Designing a minibinder for a HipA N-terminal subdomain 1 protein

The surface covered by the binder consisted mostly of loops, with a few helical stretches, and mixed hydrophobic side chains with exposed backbone and some acidic residues. It belonged to a HipA N-terminal subdomain 1 domain-containing protein from Verrucomicrobiota. All the structures, and every gain, loss or tie described here, were computed rather than measured.

The target sequence: MLRKLYNWLSGVEPLPVEEKIAFKVMLQTREVGTLLADRGEWVFTYSDEFRNQTELCPIVDFPDVKKQYRSRNLWPFFALRIPSPEQPAVREFIRSQPQEKADEGILLKEFGERSIANPFRLVPV

The starting binder, 67 residues long: HEETEEEREERERRKEARKELAEKHMRINWHQYIEQEAKNKGLSPEEKQKMYDELEELMKGPDDFFG

Here is the predicted structure of the unmutated complex.
């Protein structure tokens, strides 16, 4: 689906099978959902609070509030929060990591809290 | 290893593709948010237009924030 567009992340390591990273997706003070790593895949689910409200529309990538979304590749909502590994600050951060490598989860944790592309905030758990 | 011309062109294509995807998502996400705020808070047409004006200013920002 969007695999061709994700090729621009080719300098970023895929999510390791053992990676155990999780994020809460927030809108202001509301918990919207959770993104977590599970056996080398990304899993997104909406919170009970978000499913029980009608004031806010779902995130465009996740139109069904009852569904558990699973993918090996980050959806654009999350992937666009990771800056290009060609940027100096990102390159320097990667060099500071073990074996001078960083996966999507580590980069999302370091750089992905805020996005200019949407009002949602990503908070590591 | 010094970057070849072919590698440079591929890098620029990837950068442009990322920019296009980011701009599409930015417009979709913020449009939805603005319409929701307008409806939920009863914004006047002028207040709503002000939010859209702010979005267009944000879209004119430096290209590098899309990556």
């Amino acid at each position: 689906m969007l695999r061709k567009l994700y090729n621009w992340l080719s300098g970023v390591e895929p999510l390791p099978v053992e990676e155990k990273i999780a994020f809460k997706v927030m809108l202001q003070t509301r918990e919207v959902g959770t993104l977590l790593a599970d056996r080398g895949e990304w899993v997104f689910t909406y919170s009970d609070e978000f499913r029980n409200q009608t004031e806010l529309c779902p995130i465009v990538d996740f139109p069904d509030v009852k569904k558990q979304y699973r993918s090996r590749n980050l959806w654009p909502f999350f992937a666009l929060r990771i800056p290009s590994p060609e940027q100096p600050a990102v390159r320097e951060f990667i060099r500071s990591q073990p074996q001078e490598k960083a996966d999507e989860g580590i980069l999302l944790k370091e750089f992905g809290e805020r996005s200019i592309a949407n009002p949602f905030r990503l908070v590591p758990v | 290893h010094e970057e070849t011309e072919e590698e440079r062109e591929e890098r620029e294509r990837r950068k442009e593709a990322r920019k296009e995807l980011a701009e599409k998502h930015m417009r979709i996400n913020w449009h939805q948010y603005i319409e929701q705020e307008a409806k939920n808070k009863g914004l006047s047409p002028e207040e709503k237009q002000k939010m859209y004006d702010e979005l267009e200013e944000l879209m004119k920002g430096p290209d590098d924030f899309f990556g």

The binder's first helix ran from target W8 and E86, past L80, to the loop spanning E55 to V60. Its second helix rested against target I116. Each variant introduced mutations into the working design, the best binder up to that point, and was compared with it.

Variant 1. Together, N40Q, L58I and G67F seemed to diminish predicted affinity. Binder N40 had hydrogen-bonded to the backbone of target E55, L58 had rested against target I116, and G67 had grazed target S84 and Q87. The variant could not be placed reliably on the target, so its contacts offered no explanation, and the starting design was kept.

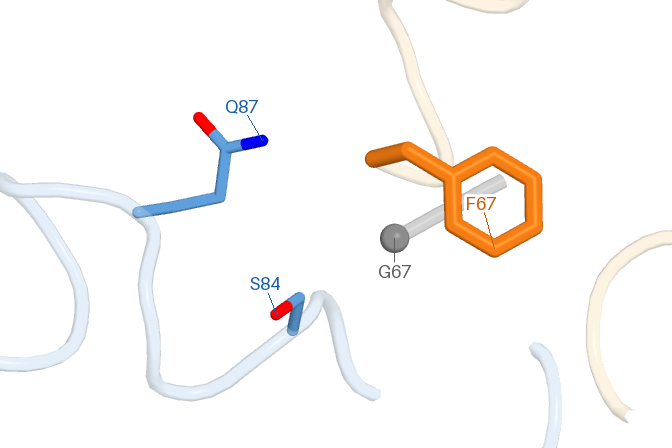
G67F near target S84 and Q87, with the old side chain gray, the new one orange and target residues blue, as in all close-ups. These views use one predicted model apiece and draw its polar contacts as dashes; the discussion ignores those that don't recur across predictions.

Variant 2. According to the structural model, N29H greatly increased binding. The asparagine had hydrogen-bonded to the backbone of target A117 and touched N118. Histidine kept the N118 contact, hydrogen-bonded to target D61 instead and lay against F77. A ring that can donate a hydrogen bond plausibly suited this spot between a carboxylate and an aromatic side chain. N29H entered the working design.

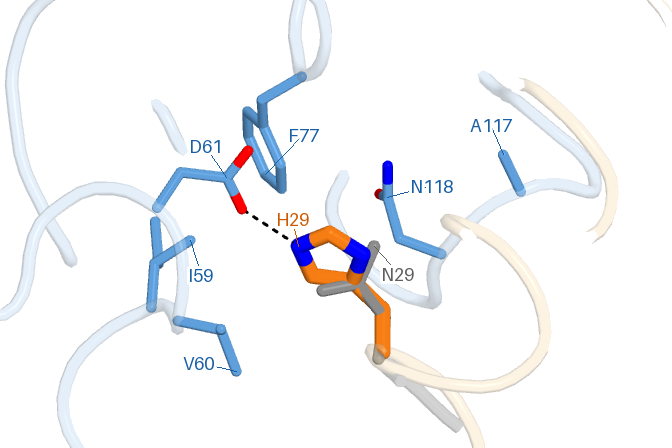
N29H with target D61, F77, A117 and N118.

Variant 3. For D64S, no real effect on affinity was expected. The aspartate had no steady target contact in the working design, while the serine hydrogen-bonded to target Q87 through its backbone, which needs no particular side chain. The mutation was not kept.

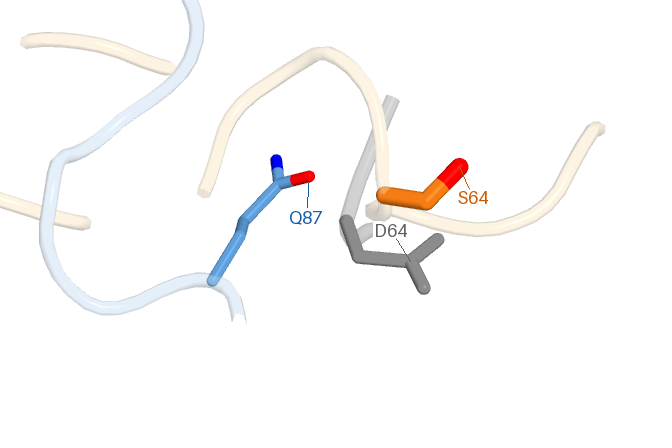
D64S beside target Q87.

Variant 4. E10V, I28E and W30F likely made a much looser binder, whose position on the target was uncertain. Binder E10 had no steady contact, but I28 had covered target V60, and W30 had hydrogen-bonded to the backbone of target I116 while touching A117, N118 and P119. Placing charge beside a valine or shrinking the tryptophan could each have been costly. All three mutations were dropped.

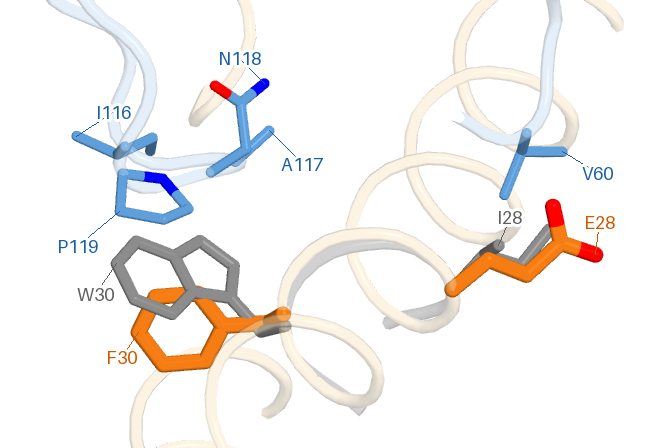
W30F and I28E with target V60 and I116 through P119.

Variant 5. Relative to the working design, R14N, M26D and E37Q were predicted to strongly disfavor complex formation. The binder shifted pose. Its residue 14 lost target W8, and residue 26 kept target A117 but lost I116. Binder Q37 formed a hydrogen bond to target Q28, which the glutamate had only brushed. Lost hydrophobic contact may have outweighed that bond, though no mutation was isolated, and none was kept.

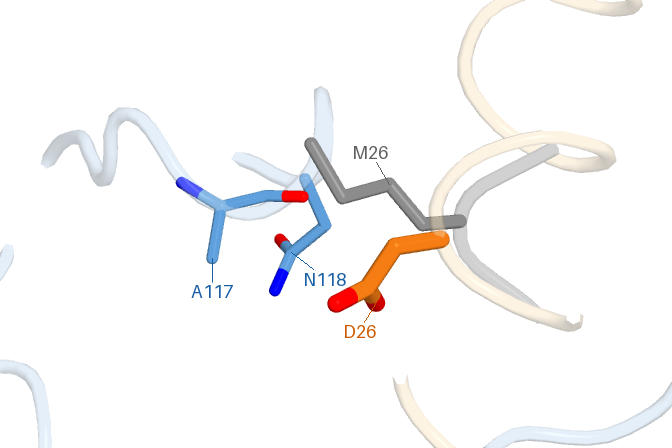
M26D near target A117 and N118, with the old binder laid onto the new pose.

Variant 6. If E16Q were made, binding would probably be little changed. Neither side chain had a steady target contact. Elsewhere, binder E10 gained a hydrogen bond to target W8, and binder F66 slipped off target I116. The working design stood.

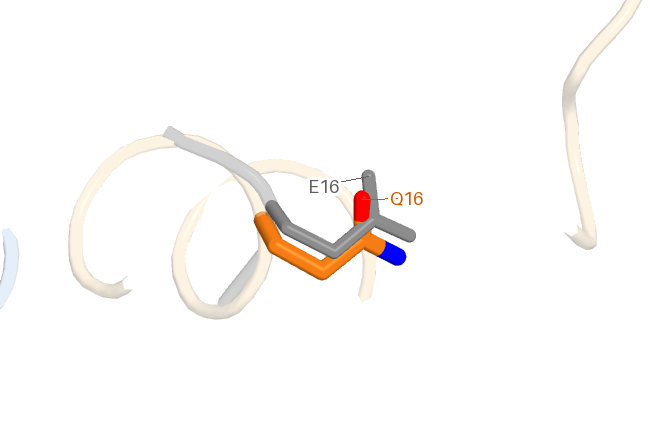
E16Q, with no target residue close enough to be drawn.

Variant 7. L21Y seemed to diminish predicted affinity sharply. The leucine had only lightly touched target L80, whereas tyrosine pressed against both P76 and L80. This added contact did not explain the loss, although a bulky ring with a hydroxyl may have fitted the hydrophobic patch poorly. Leucine stayed.

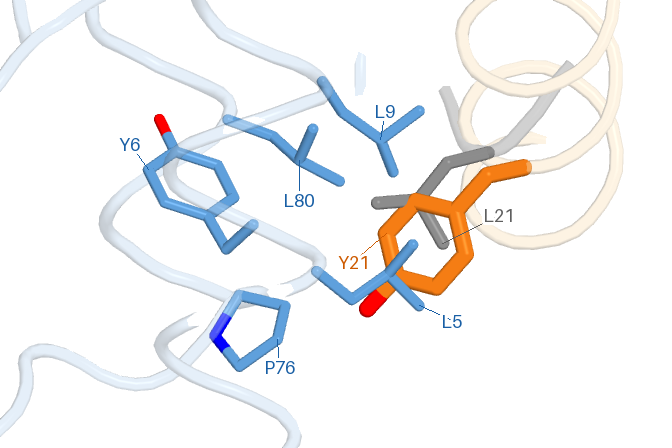
L21Y with target L5, Y6, L9, P76 and L80.

Variant 8. According to the structural model, E10V left binding essentially unaffected. The glutamate had no steady partner, and valine merely grazed target W8. This suggested that the loss in variant 4 came from I28E, W30F or both. E10V was not adopted.

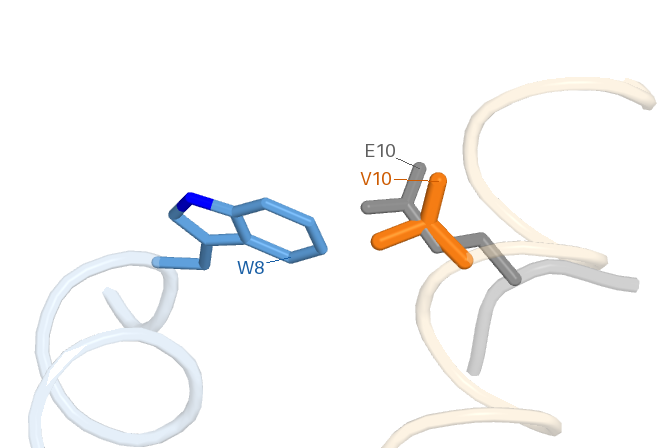
E10V beside target W8.

Variant 9. The expected effect of Q32Y on affinity was strongly detrimental. Glutamine had touched target C57 and hydrogen-bonded to the backbone of P58. Tyrosine kept only the C57 contact, and binder Q36 also lost its bond to the C57 backbone. This loop apparently suited flexible amides that could reach its main chain, so glutamine stayed.

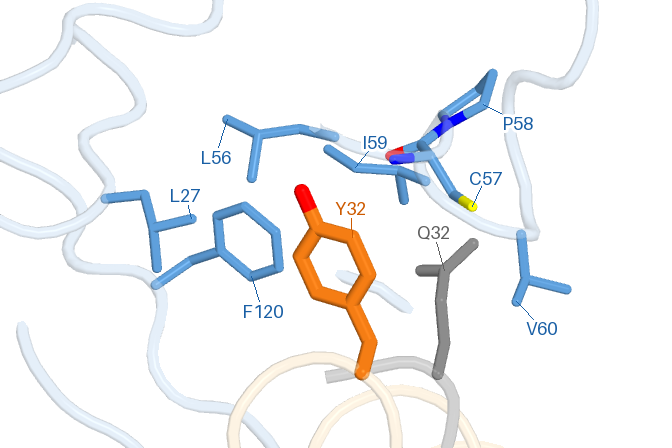
Q32Y with target L27, L56 through V60, and F120.

Variant 10. Y33M, N40F and G67L likely made a looser binder. Binder M33 still lay against target L27 and P119 but lacked the tyrosine's hydrogen bond to Q28. Binder F40 touched target E55 without the asparagine's bond to its backbone. Binder L67 gained a main-chain hydrogen bond with target S84 and contact with Q87, which apparently did not make up for the lost polar bonds. The set was discarded.

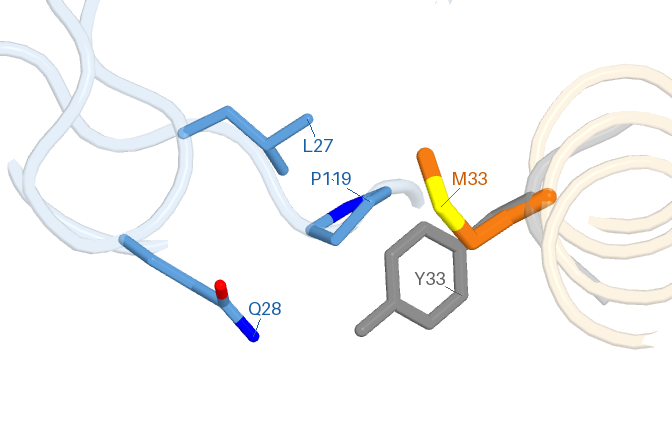
Y33M with target L27, Q28 and P119.

Variant 11. E10Q seemed to leave modelled complex formation unaffected. Like glutamate, glutamine found no steady target partner. Acid, amide and valine had now performed about equally here, as would fit a position at the edge of the interface. Glutamate was retained.

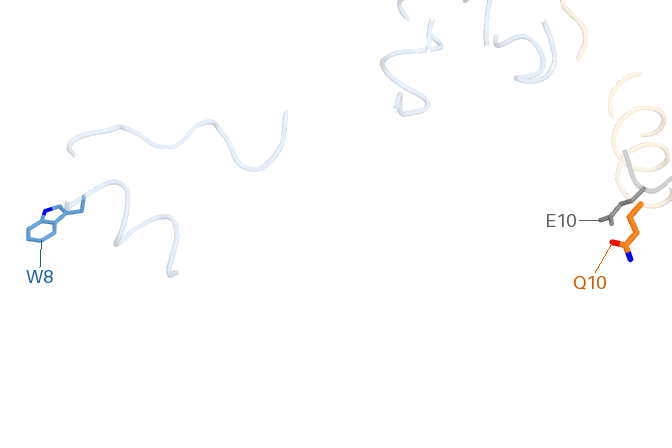
E10Q near target W8.

Variant 12. If R18L were made, binding would probably be severely compromised. Arginine had lain against target L80 and hydrogen-bonded to the backbone of I82. With leucine, no dependable arrangement of the complex emerged. The shorter, nonpolar side chain presumably could not replace that anchor, and arginine stayed.

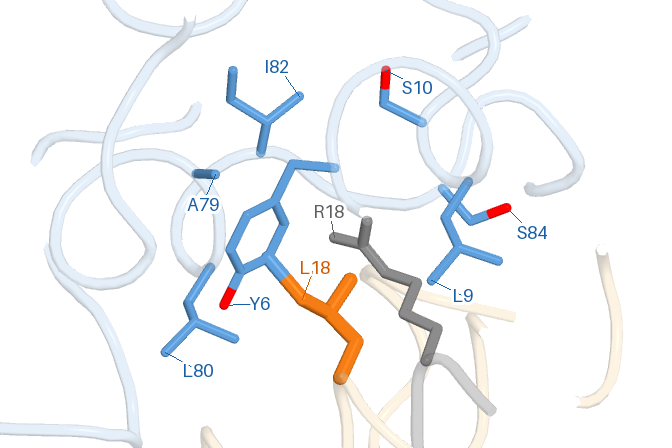
R18L with target A79, L80, I82, S84 and other nearby residues.

Variant 13. H29E seemed to cut predicted affinity steeply. Glutamate touched target V60 and N118 and hydrogen-bonded to the V60 backbone, but gave up the histidine's contacts with D61 and F77. Binder Q32 and N40 also lost their bonds to the target backbone, and binder F66 left target I116. A negative charge was probably unwelcome near target D61. Histidine was kept.

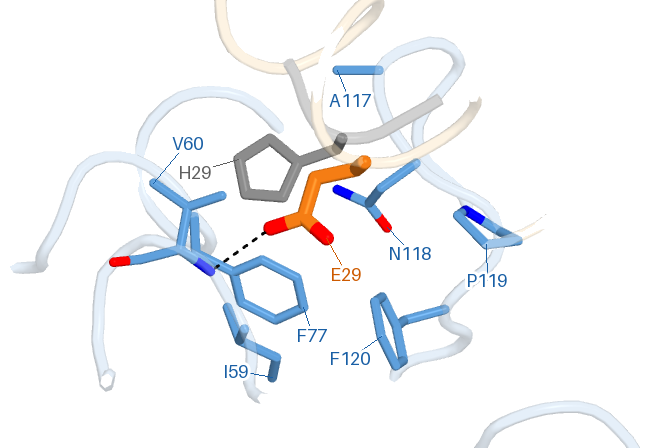
H29E with target I59, V60, F77 and A117 through F120.

Variant 14. According to the structural model, M51R, P62V and F66Y greatly increased binding. Binder residue 51 had no steady contact before or after, and V62 newly brushed target I116. Binder Y66 kept the phenylalanine's contact with I116 and also reached target L80, hydrogen-bonding to its backbone. Elsewhere, binder R11 and R14 gained contact with target W8 and K4 respectively, while binder H25 left target P76 and binder E12 approached the like charge of target E86. The tyrosine hydroxyl offered a tempting explanation, but replacing proline may also have eased the second helix, and neither was tested alone. All three mutations joined the working design.

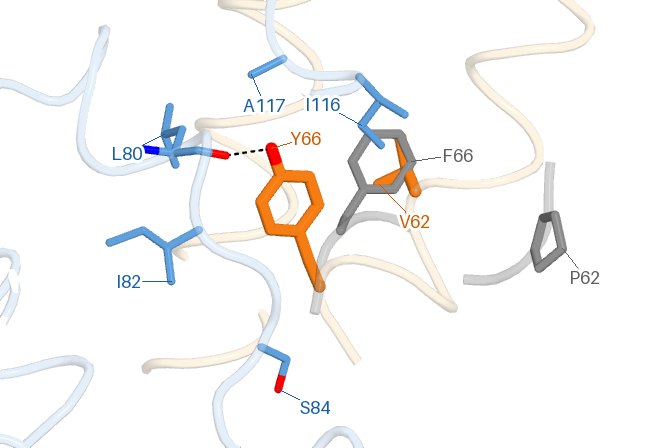
F66Y and P62V with target L80, I82, S84, I116 and A117.

Variant 15. The expected effect of R18T, M26A and F65P on affinity was highly detrimental. Binder T18 lost the arginine's hydrogen bonds to the backbone of target A79 and I82, and binder A26 no longer reached target I116. Binder F65 had nestled among target R81, I82, P83 and I116 and shared a main-chain bond with S84, but proline retained only a backbone bond to Q87. Any of these losses could have mattered, and the set was dropped.

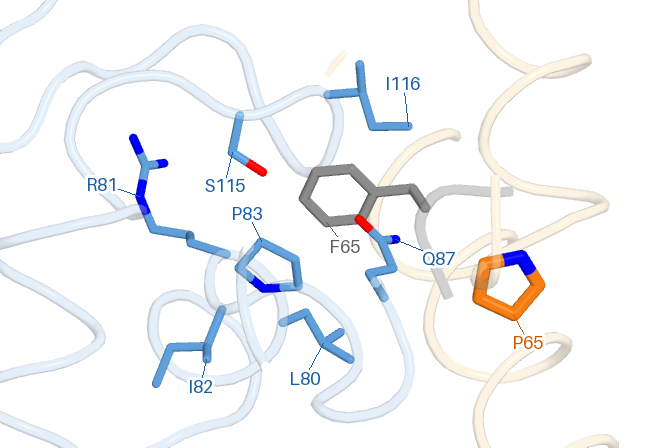
F65P with target L80 through P83, Q87, S115 and I116.

Variant 16. W30L, K41F and L58F likely made a far looser binder, and the pose changed. Binder L30 touched target L80 and A117, abandoning the tryptophan's bond to the I116 backbone and its contacts with N118 and P119. Binder F41 now met target L27 and P119, whereas the lysine had only grazed Q28. Binder F58 stayed against target I116. The new hydrophobic contacts apparently could not replace the original fit, and nothing was kept.

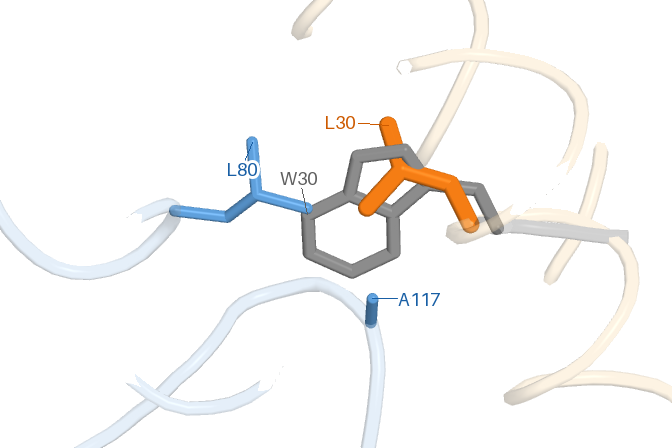
W30L near target L80 and A117, with the old binder laid onto the new pose.

Variant 17. Relative to the working design, W30M was predicted to strongly disfavor complex formation. Methionine touched only target A117, losing the hold on I116, N118 and P119. Binder H29 and Q32 gained contact with target V60 and C57, but binder R14 and K15 lost contacts with target K4, L5 and E86. Phenylalanine, leucine and methionine all lack tryptophan's large ring and its NH donor, which may explain why every variant carrying them here fared poorly. Tryptophan stayed.

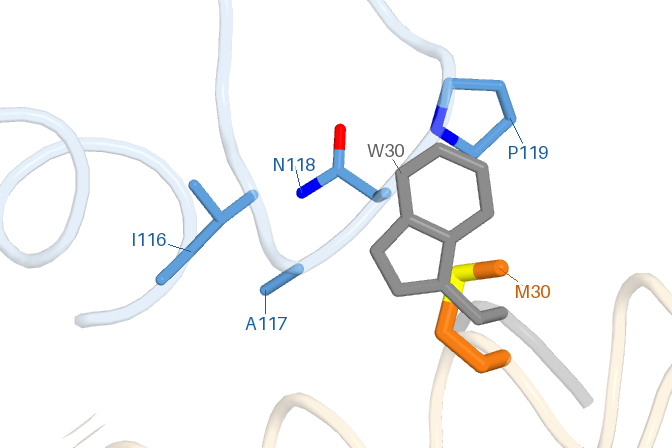
W30M with target I116, A117, N118 and P119.

The best design overall was variant 14, which carried N29H, M51R, P62V and F66Y. It had a confidently modelled interface and was predicted to bind far better than the starting design.

The final sequence: HEETEEEREERERRKEARKELAEKHMRIHWHQYIEQEAKNKGLSPEEKQKRYDELEELMKGVDDFYG

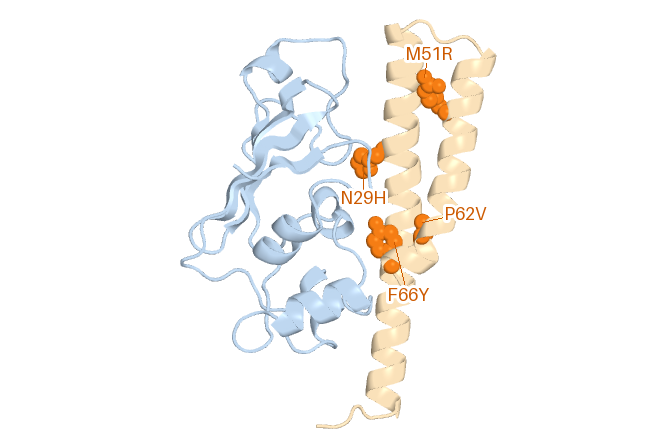
The whole final complex, with the target pale blue, the binder pale orange and side chains that differ from the start as orange spheres.

For this target, the predictions favored side chains that combined a close fit with a hydrogen bond, often to exposed backbone. Single mutations gave the clearest support to binder R18 reaching the backbone around target I82, H29 between target D61 and F77, W30 along target I116 to P119, and Q32 at the backbone of target P58. Leucine was preferred to tyrosine at binder position 21, beside target L80.

With less certainty, because they changed only in groups, the predictions favored hydrophobic binder M26, I28 and F65, hydrogen-bonding Y33 and N40, and Y66 together with V62 and R51. Binder positions 10, 16 and 64 tolerated the replacements tried. The changes to avoid were an acid near target D61, bulky aromatics at binder positions 21 and 32, and nonpolar replacements for the hydrogen-bonding anchors at 18 and 30.